The target was an ArpU family phage transcriptional regulator from Lactobacillus, possibly just one domain of it. The site comprised one face of a helix and a loop near the C-terminus, and the binder was an antibody Fv.

Target sequence: MYYLKEFEHWDRKKTAANVQQFLTNDFPIIMSRADKQITDITSPQLNSIPSHTNGNSQEKKVLDHINYVAVFLCVADTYAHMSNDGMKYREIIKLLCLYKLDRNTVSNRLGIDTSTLDKRKVGALCEFANRFEVQKKRREHQVDWIPNFRVPK

Starting Fv: VH: EVQLLESGGGVVQPGGSLRLSCAASGFTFSDNDMNWVRQAPGRGLEWVSAIRVRRNKTYYADSVKGRFTISRDNSKNTLYLQMNSLRAEDTAVYYCAKEHYVKGSQVRLLSFAYWGQGTLVTVSS VL: DIVMTQSPLSLPVTPGEPASISCRSSQSVQLSKYVNFLDWYLQKPGQSPQLLIYLASIRFSGVPDRFSGSGSGTDFTLKISRVEAEDVGVYYCMQSLELPLTFGQGTRLEIK

Predicted structure:
Amino acid sequence: MYYLKEFEHWDRKKTAANVQQFLTNDFPIIMSRADKQITDITSPQLNSIPSHTNGNSQEKKVLDHINYVAVFLCVADTYAHMSNDGMKYREIIKLLCLYKLDRNTVSNRLGIDTSTLDKRKVGALCEFANRFEVQKKRREHQVDWIPNFRVPK
Amino acid sequence: EVQLLESGGGVVQPGGSLRLSCAASGFTFSDNDMNWVRQAPGRGLEWVSAIRVRRNKTYYADSVKGRFTISRDNSKNTLYLQMNSLRAEDTAVYYCAKEHYVKGSQVRLLSFAYWGQGTLVTVSS
Amino acid sequence: DIVMTQSPLSLPVTPGEPASISCRSSQSVQLSKYVNFLDWYLQKPGQSPQLLIYLASIRFSGVPDRFSGSGSGTDFTLKISRVEAEDVGVYYCMQSLELPLTFGQGTRLEIK
Repeated sequence: MYYLKEFEHWDRKKTAANVQQFLTNDFPIIMSRADKQITDITSPQLNSIPSHTNGNSQEKKVLDHINYVAVFLCVADTYAHMSNDGMKYREIIKLLCLYKLDRNTVSNRLGIDTSTLDKRKVGALCEFANRFEVQKKRREHQVDWIPNFRVPK
Repeated sequence: EVQLLESGGGVVQPGGSLRLSCAASGFTFSDNDMNWVRQAPGRGLEWVSAIRVRRNKTYYADSVKGRFTISRDNSKNTLYLQMNSLRAEDTAVYYCAKEHYVKGSQVRLLSFAYWGQGTLVTVSS
Repeated sequence: DIVMTQSPLSLPVTPGEPASISCRSSQSVQLSKYVNFLDWYLQKPGQSPQLLIYLASIRFSGVPDRFSGSGSGTDFTLKISRVEAEDVGVYYCMQSLELPLTFGQGTRLEIK
């Protein structure tokens, strides 16, 4: 009902392209500025060692860092909540978008032809966009600007 | 000099309504996120509500959601709290608070840099 | 809701001596390795609260350098290196990582 209406309002190909461009081109910079690595998403550690920040650090530098961390966490939490059933959407995001393996390598690893992979990739990127909105809403009280991937028809 | 001046407190019976006002001066009111925080007599502090500049997005503590409405009038530099269906547990001093604002930042710290003097609301039968 | 627990609840201090107040949260208020959403406020007798420390360790403008904040994750400390008479009041910690924003129950600092 509402779920079907929401899918009817969004351009799947353009939405998928926005997510892919972001994960490929923008997100590596965001990770670097958040002091994060891909393994913090795909193999998250259960423990973290607390660290003490400088009590008189530059305020603006800390605020900019917070912005990058918030966007990083939106991506990390979106990935963690993605489905990984028979369509392997989370695995496709990991291999194609985060580790950036070539299409043929991923096709062979998943045991599907490249035409099937292309269709599943669009589905995975669209699911990412939809789940990202949930993570975005959790953090919008702290940060004004978080990417918007979904494109109206 | 930043100044926040609350008014509109008073004594009201359970189920009644009050509207609190907070007159602001000494800063660009339209650029600043604003909050209400309350303190029951002899008790600690409790966050009540926030209103953000961007799209006037509002947030409420669960204890007041559906009963209280935060709003602002930028032309009058005034923050409001409309309190309906008041209960005895709403008895408190109500503070208007201005968040720490860093120009050009897209981060909202929700750190209350400036507070008004407070206005007392007493709900008693 | 993230519960903030302070200790001690009452802290008598001789002027000129150091003071230390602890705040513990029921969940981590740490956003990153470097960032903790933890504030400290002082409410002097008969006054409104005032911000002392935000982001766990950054002093707000005009706050004397005898006040310092430290800690991460779930454990935080406010220190006053040499207590002065004007420091009397109730100290509150607050987390701002998640809504609803929540305060500790307060620590009353008194001159003995």

Numbering runs sequentially along each chain, and residues without a VH or VL label belong to the target. In the starting model, CDR-H3 and CDR-L1 lay against the helix from E59 to L73, while CDR-H2, CDR-H3 and CDR-L3 met the loop from E140 to D144. All structures and binding outcomes here were computed, and none was measured.

## Trial 1: VH Q106V and VL Y54L/R59S

VH Q106 in CDR-H3 made a backbone hydrogen bond with D144, framework residue VL Y54 hydrogen-bonded to E59, and VL R59 grazed N56. The variant was predicted to bind worse and was dropped. Its placement on the target was uncertain. Leucine lacks tyrosine's hydroxyl, so losing the E59 bond may have contributed.

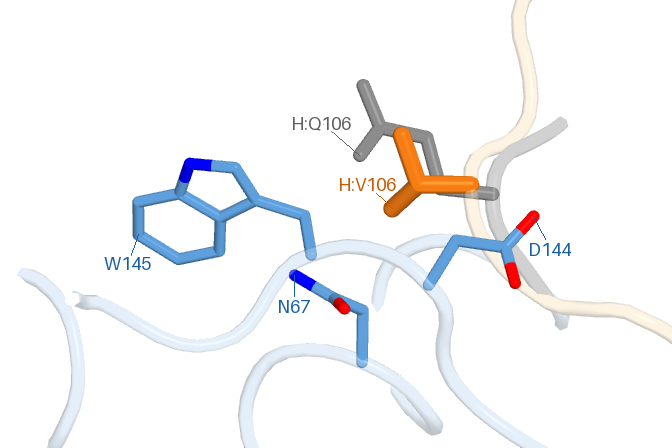
VH Q106V is shown near N67, D144 and W145, with the old side chain gray, the new one orange and target residues blue. The close-ups each come from a single predicted structure, whose polar contacts are dashed; the text goes by what most predictions agree on, which may be fewer bonds.

## Trial 2: VH S105T/Q106K and VL A56N

VH S105 brushed L63, VH Q106 paired with the D144 backbone, and VL A56 had no steady contact. Predicted binding was about the same, so the parent sequence stayed. VH T105 packed on L63, and VH K106 kept the backbone bond while reaching W145. VL N56 remained off the target. The added packing brought no evident net benefit.

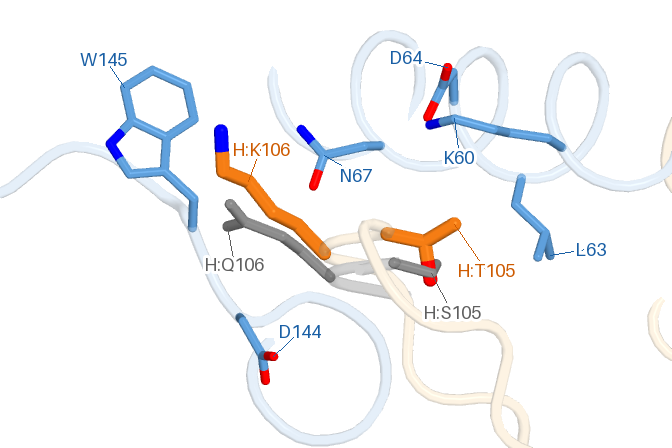
VH S105T/Q106K is shown with K60, L63, D64, N67, D144 and W145.

## Trial 3: VH V102P/L109Y and VL S57I

In CDR-H3, VH V102 rested on E59 and L63, and VH L109 on L63. VL S57 only skimmed N54 and G55. This combination was predicted to bind far worse and was discarded. No reliable complex emerged. Proline may have distorted the loop, or tyrosine may have crowded L63.

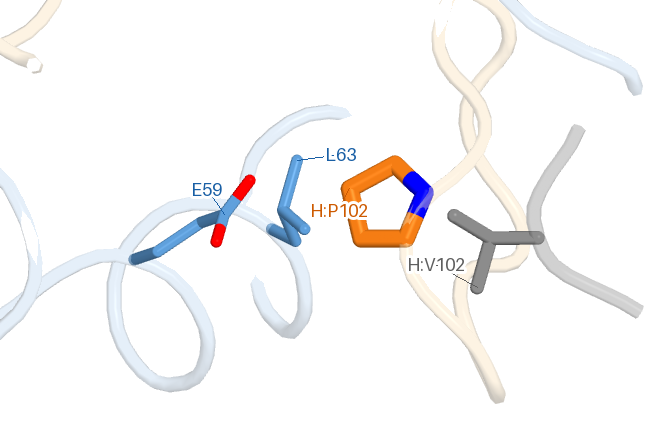
VH V102P is shown beside E59 and L63.

## Trial 4: VL L31Y/I58Q/L97Y

VL L31 in CDR-L1 packed against I66, V69 and L73. VL I58 had no steady contact, and the backbone of VL L97 in CDR-L3 bonded to H141 and Q142. The design was predicted to bind better and became the parent sequence.

VL Y31 packed on I66, V69 and A70 and hydrogen-bonded to the backbone of I66 and A70. VL Y97 kept the Q142 bond, and VL Q58 stayed clear of the target. A ring with a polar tip plausibly suited this hydrophobic helix face, although no change was tested alone.

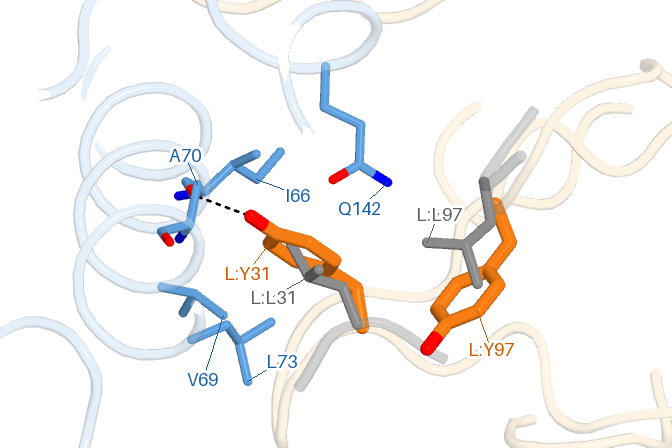
VL L31Y/L97Y is shown with I66, V69, A70, L73 and Q142.

## Trial 5: VH V107A/L110A and VL V35T

VH V107 lay against L63, I66 and N67, VH L110 lightly touched H141, and VL V35 packed on I66. Far worse binding was predicted, and the changes were set aside. The model gave no dependable arrangement. Smaller or more polar side chains probably stripped hydrophobic cover from the helix around I66.

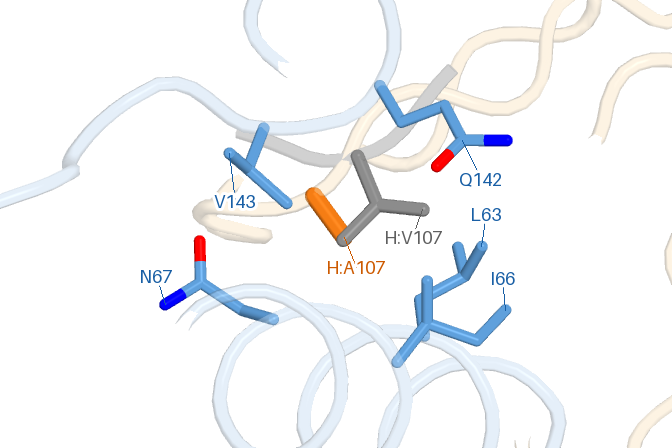
VH V107A is shown among L63, I66, N67, Q142 and V143.

## Trial 6: VH L109P/L110D and VL Y54W

VH L109 packed on L63, VH L110 grazed H141, and VL Y54 bonded to E59. The variant was predicted to bind far worse and was not kept. Its binding geometry was unresolved. Proline could have bent CDR-H3, aspartate added negative charge near a loop carrying E140 and D144, and tryptophan removed the hydroxyl available to E59.

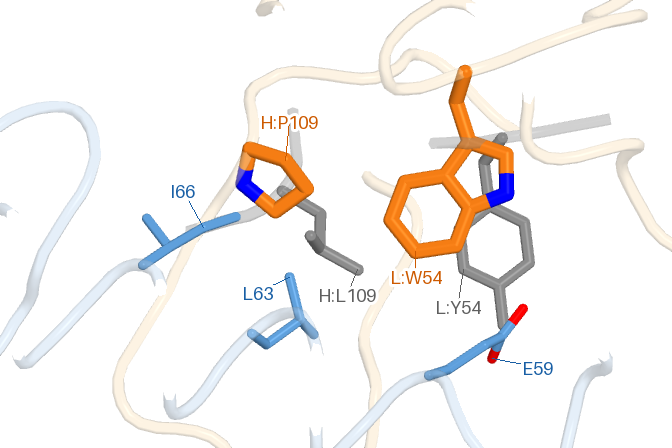
VH L109P and VL Y54W are shown with E59, L63 and I66.

## Trial 7: VH H100F

VH H100 in CDR-H3 both packed against and hydrogen-bonded to E59. With this change alone, the Fv was predicted to bind far worse, and histidine was retained. The complex could not be modelled with confidence. Phenylalanine keeps a ring but cannot donate a hydrogen bond, suggesting that the carboxylate needed a polar partner.

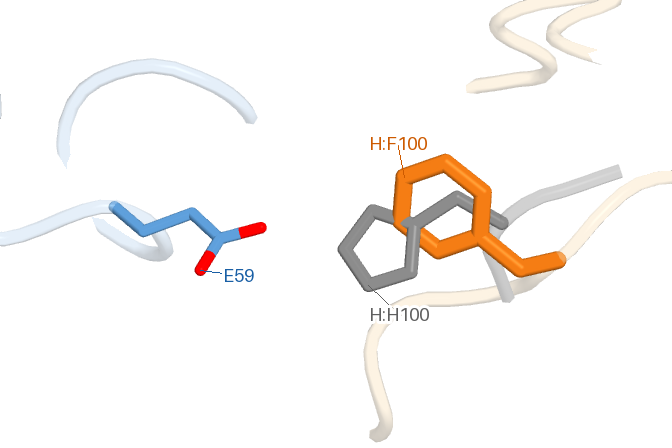
VH H100F is shown next to E59.

## Trial 8: VH R52S

VH R52 in CDR-H2 formed a salt bridge with D144, packed on H141 and bonded to the backbone of E140 and H141. Serine was predicted to bind worse, leaving the parent sequence in place. No trustworthy placement was found. The short, neutral side chain probably lacked the reach and charge to hold this loop.

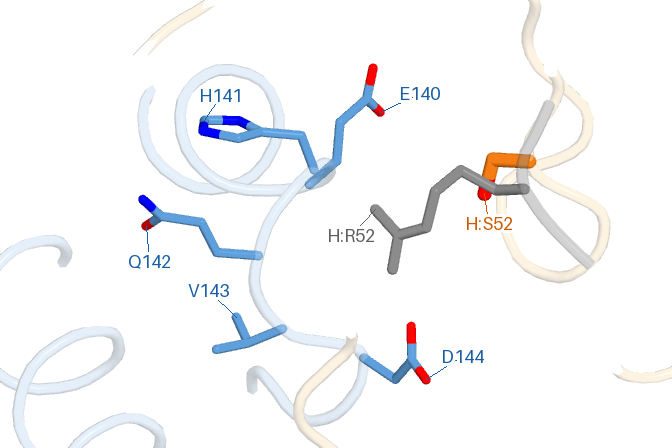
VH R52S is shown with the target loop from E140 to D144.

## Trial 9: VL S32P

VL S32 in CDR-L1 touched H65 and hydrogen-bonded to it. The prediction was for far worse binding, so serine stayed. The Fv had no well-defined position on the target. Proline removes both the hydroxyl and the backbone NH and restricts loop shape, any of which could have mattered.

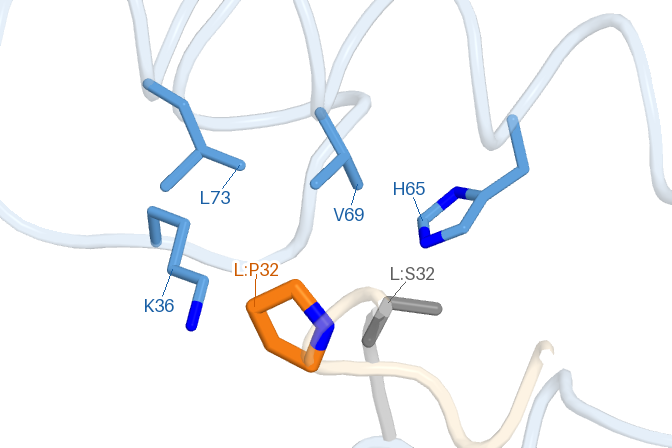
VL S32P is shown with K36, H65, V69 and L73.

## Trial 10: VH S105W and VL Y31P/S57N

VH S105 and VL S57 made glancing contact with L63 and T53, respectively, while VL Y31 packed and hydrogen-bonded along I66 to A70. This design was predicted to bind far worse and was dropped. Its docking was uncertain. Proline likely gave up the ring's helix contacts, though the bulky tryptophan may also have interfered.

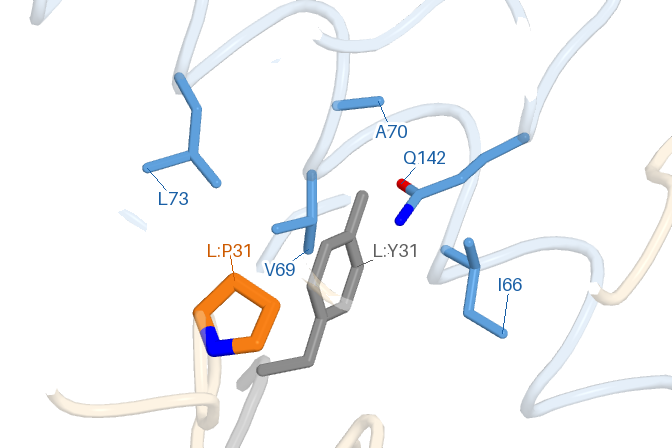
VL Y31P is shown with I66, V69, A70, L73 and Q142.

## Trial 11: VL K33R/F37E/Y54K

VL K33 now only brushed D35, S51 and T53. VL F37 packed on I66 and Q142, and VL Y54 bonded to E59. Together the changes were predicted to bind far worse, and none was kept. No clear binding mode emerged. Placing a charged glutamate against nonpolar I66 was one plausible cause.

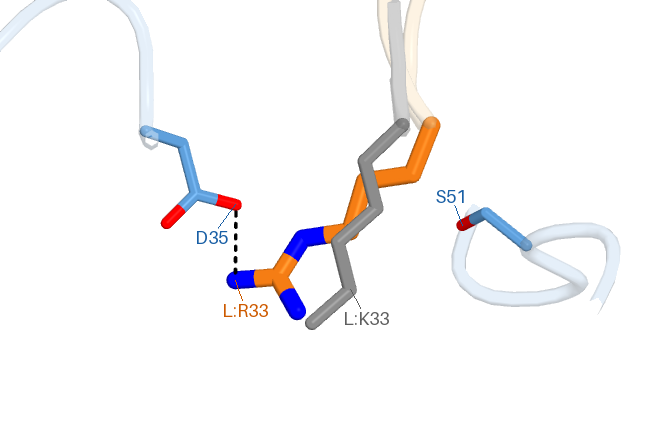
VL K33R is shown near D35 and S51.

## Trial 12: VL V35Y

VL V35 in CDR-L1 packed only on I66. The tyrosine variant was predicted to bind better and became the parent sequence. VL Y35 spread across V62, H65 and I66 and hydrogen-bonded to H65, so its greater reach and polar tip probably explained the gain.

The interface also shifted. VH V102, VH S105 and VH L110 gained packing on K60, L63 and H141, respectively, while VL Y31 lost its bonds to the helix backbone and VL S32 its bond to H65.

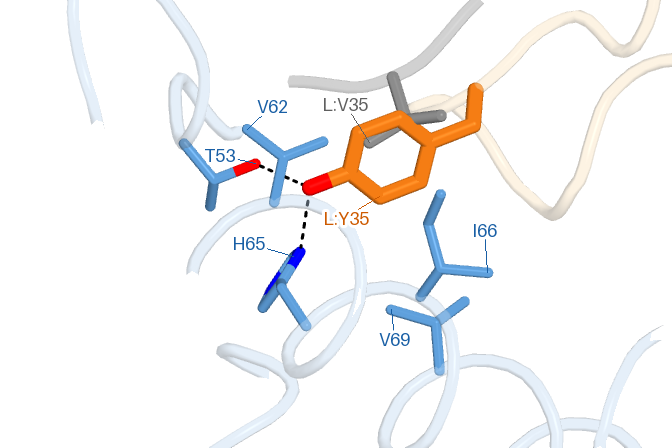
VL V35Y is shown with T53, V62, H65, I66 and V69.

## Trial 13: VH N56D/Q106R/L110K

VH N56 in CDR-H2 had no steady contact. VH Q106 paired with the D144 backbone and by now packed on W145, while VH L110 packed on H141 and Q142. Better binding was predicted, and all three changes were carried forward.

VH R106 kept its contacts and added packing on N67. VH K110 bonded to the H141 backbone and, through its own backbone, to Q142. VH D56 stayed off the target. Elsewhere, VL F37 regained I66, while VH R54 lost packing on D144 and VL Y97 a bond to H141. Long basic side chains may have suited the acidic loop, but their individual effects were not separated.

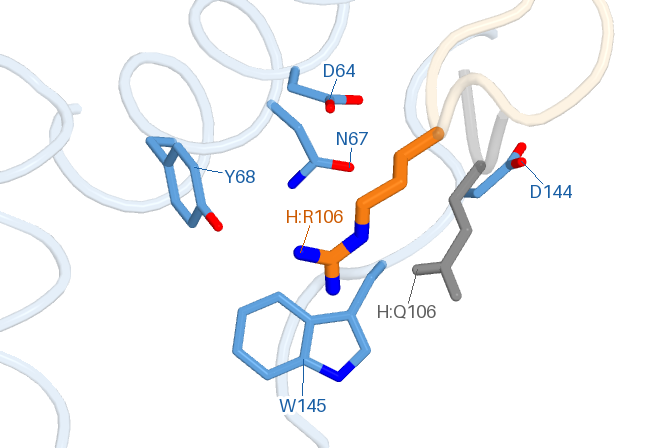
VH Q106R is shown with D64, N67, Y68, D144 and W145.

## Trial 14: VH R52S/V102L and VL Y34D

VH R52 held the loop from E140 to D144, and VH V102 packed on E59 and L63. VL Y34 in CDR-L1 packed on K36, H65 and V69 and bonded to the backbone of A34, D35 and S51. The variant was predicted to bind far worse and was discarded.

VH S52 had no steady contact, and VH L102 kept only L63. VL D34 formed a salt bridge with K36 and a backbone bond to H52, which apparently could not offset the losses. VH R52S had already been unfavorable alone.

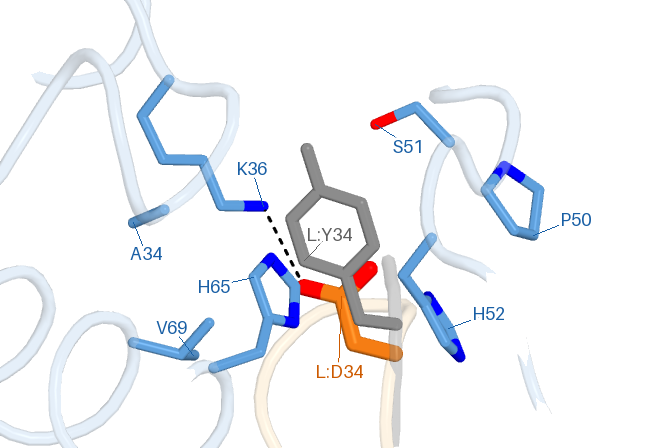
VL Y34D is shown with A34, K36, P50, S51, H52, H65 and V69.

## The resulting design

The best design came from trial 13 and carried VH N56D/Q106R/L110K and VL L31Y/V35Y/I58Q/L97Y. It was predicted to bind far better than the starting Fv, with a confidently modelled interface.

Final Fv: VH: EVQLLESGGGVVQPGGSLRLSCAASGFTFSDNDMNWVRQAPGRGLEWVSAIRVRRDKTYYADSVKGRFTISRDNSKNTLYLQMNSLRAEDTAVYYCAKEHYVKGSRVRLKSFAYWGQGTLVTVSS VL: DIVMTQSPLSLPVTPGEPASISCRSSQSVQYSKYYNFLDWYLQKPGQSPQLLIYLASQRFSGVPDRFSGSGSGTDFTLKISRVEAEDVGVYYCMQSYELPLTFGQGTRLEIK

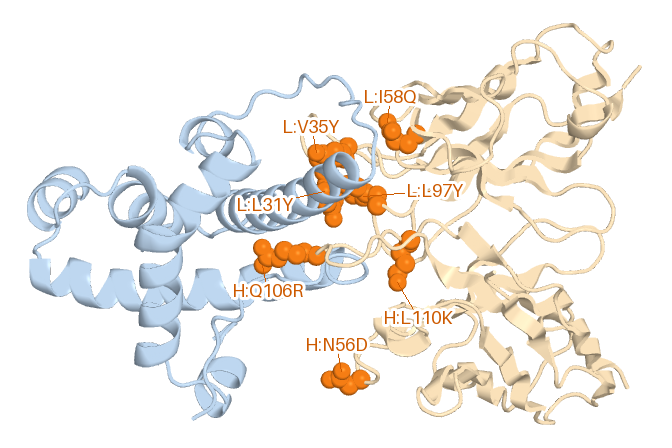
The final complex is shown with the target pale blue, the binder pale orange and side chains that differ from the start as orange spheres.

## What the predictions favored

On the helix, the predictions favored broad aromatic cover from V62 to L73. Tyrosine at VL 35 had the clearest support, joined by VL Y31, VL Y34 and VL F37. Aliphatic VH V102, VH V107 and VH L109 covered L63, while E59 had polar partners in VH H100 and VL Y54.

The loop from E140 to W145 was best served by backbone hydrogen bonds and long basic side chains. VH R52 and VH R108 paired with D144, and VH R106 and VH K110 were favored as part of a combination.

The single changes argued against phenylalanine at VH 100, serine at VH 52 and proline at VL 32. Combined changes also suggested avoiding other prolines in the contacting loops, replacement of VL Y54, and smaller or charged side chains against I66.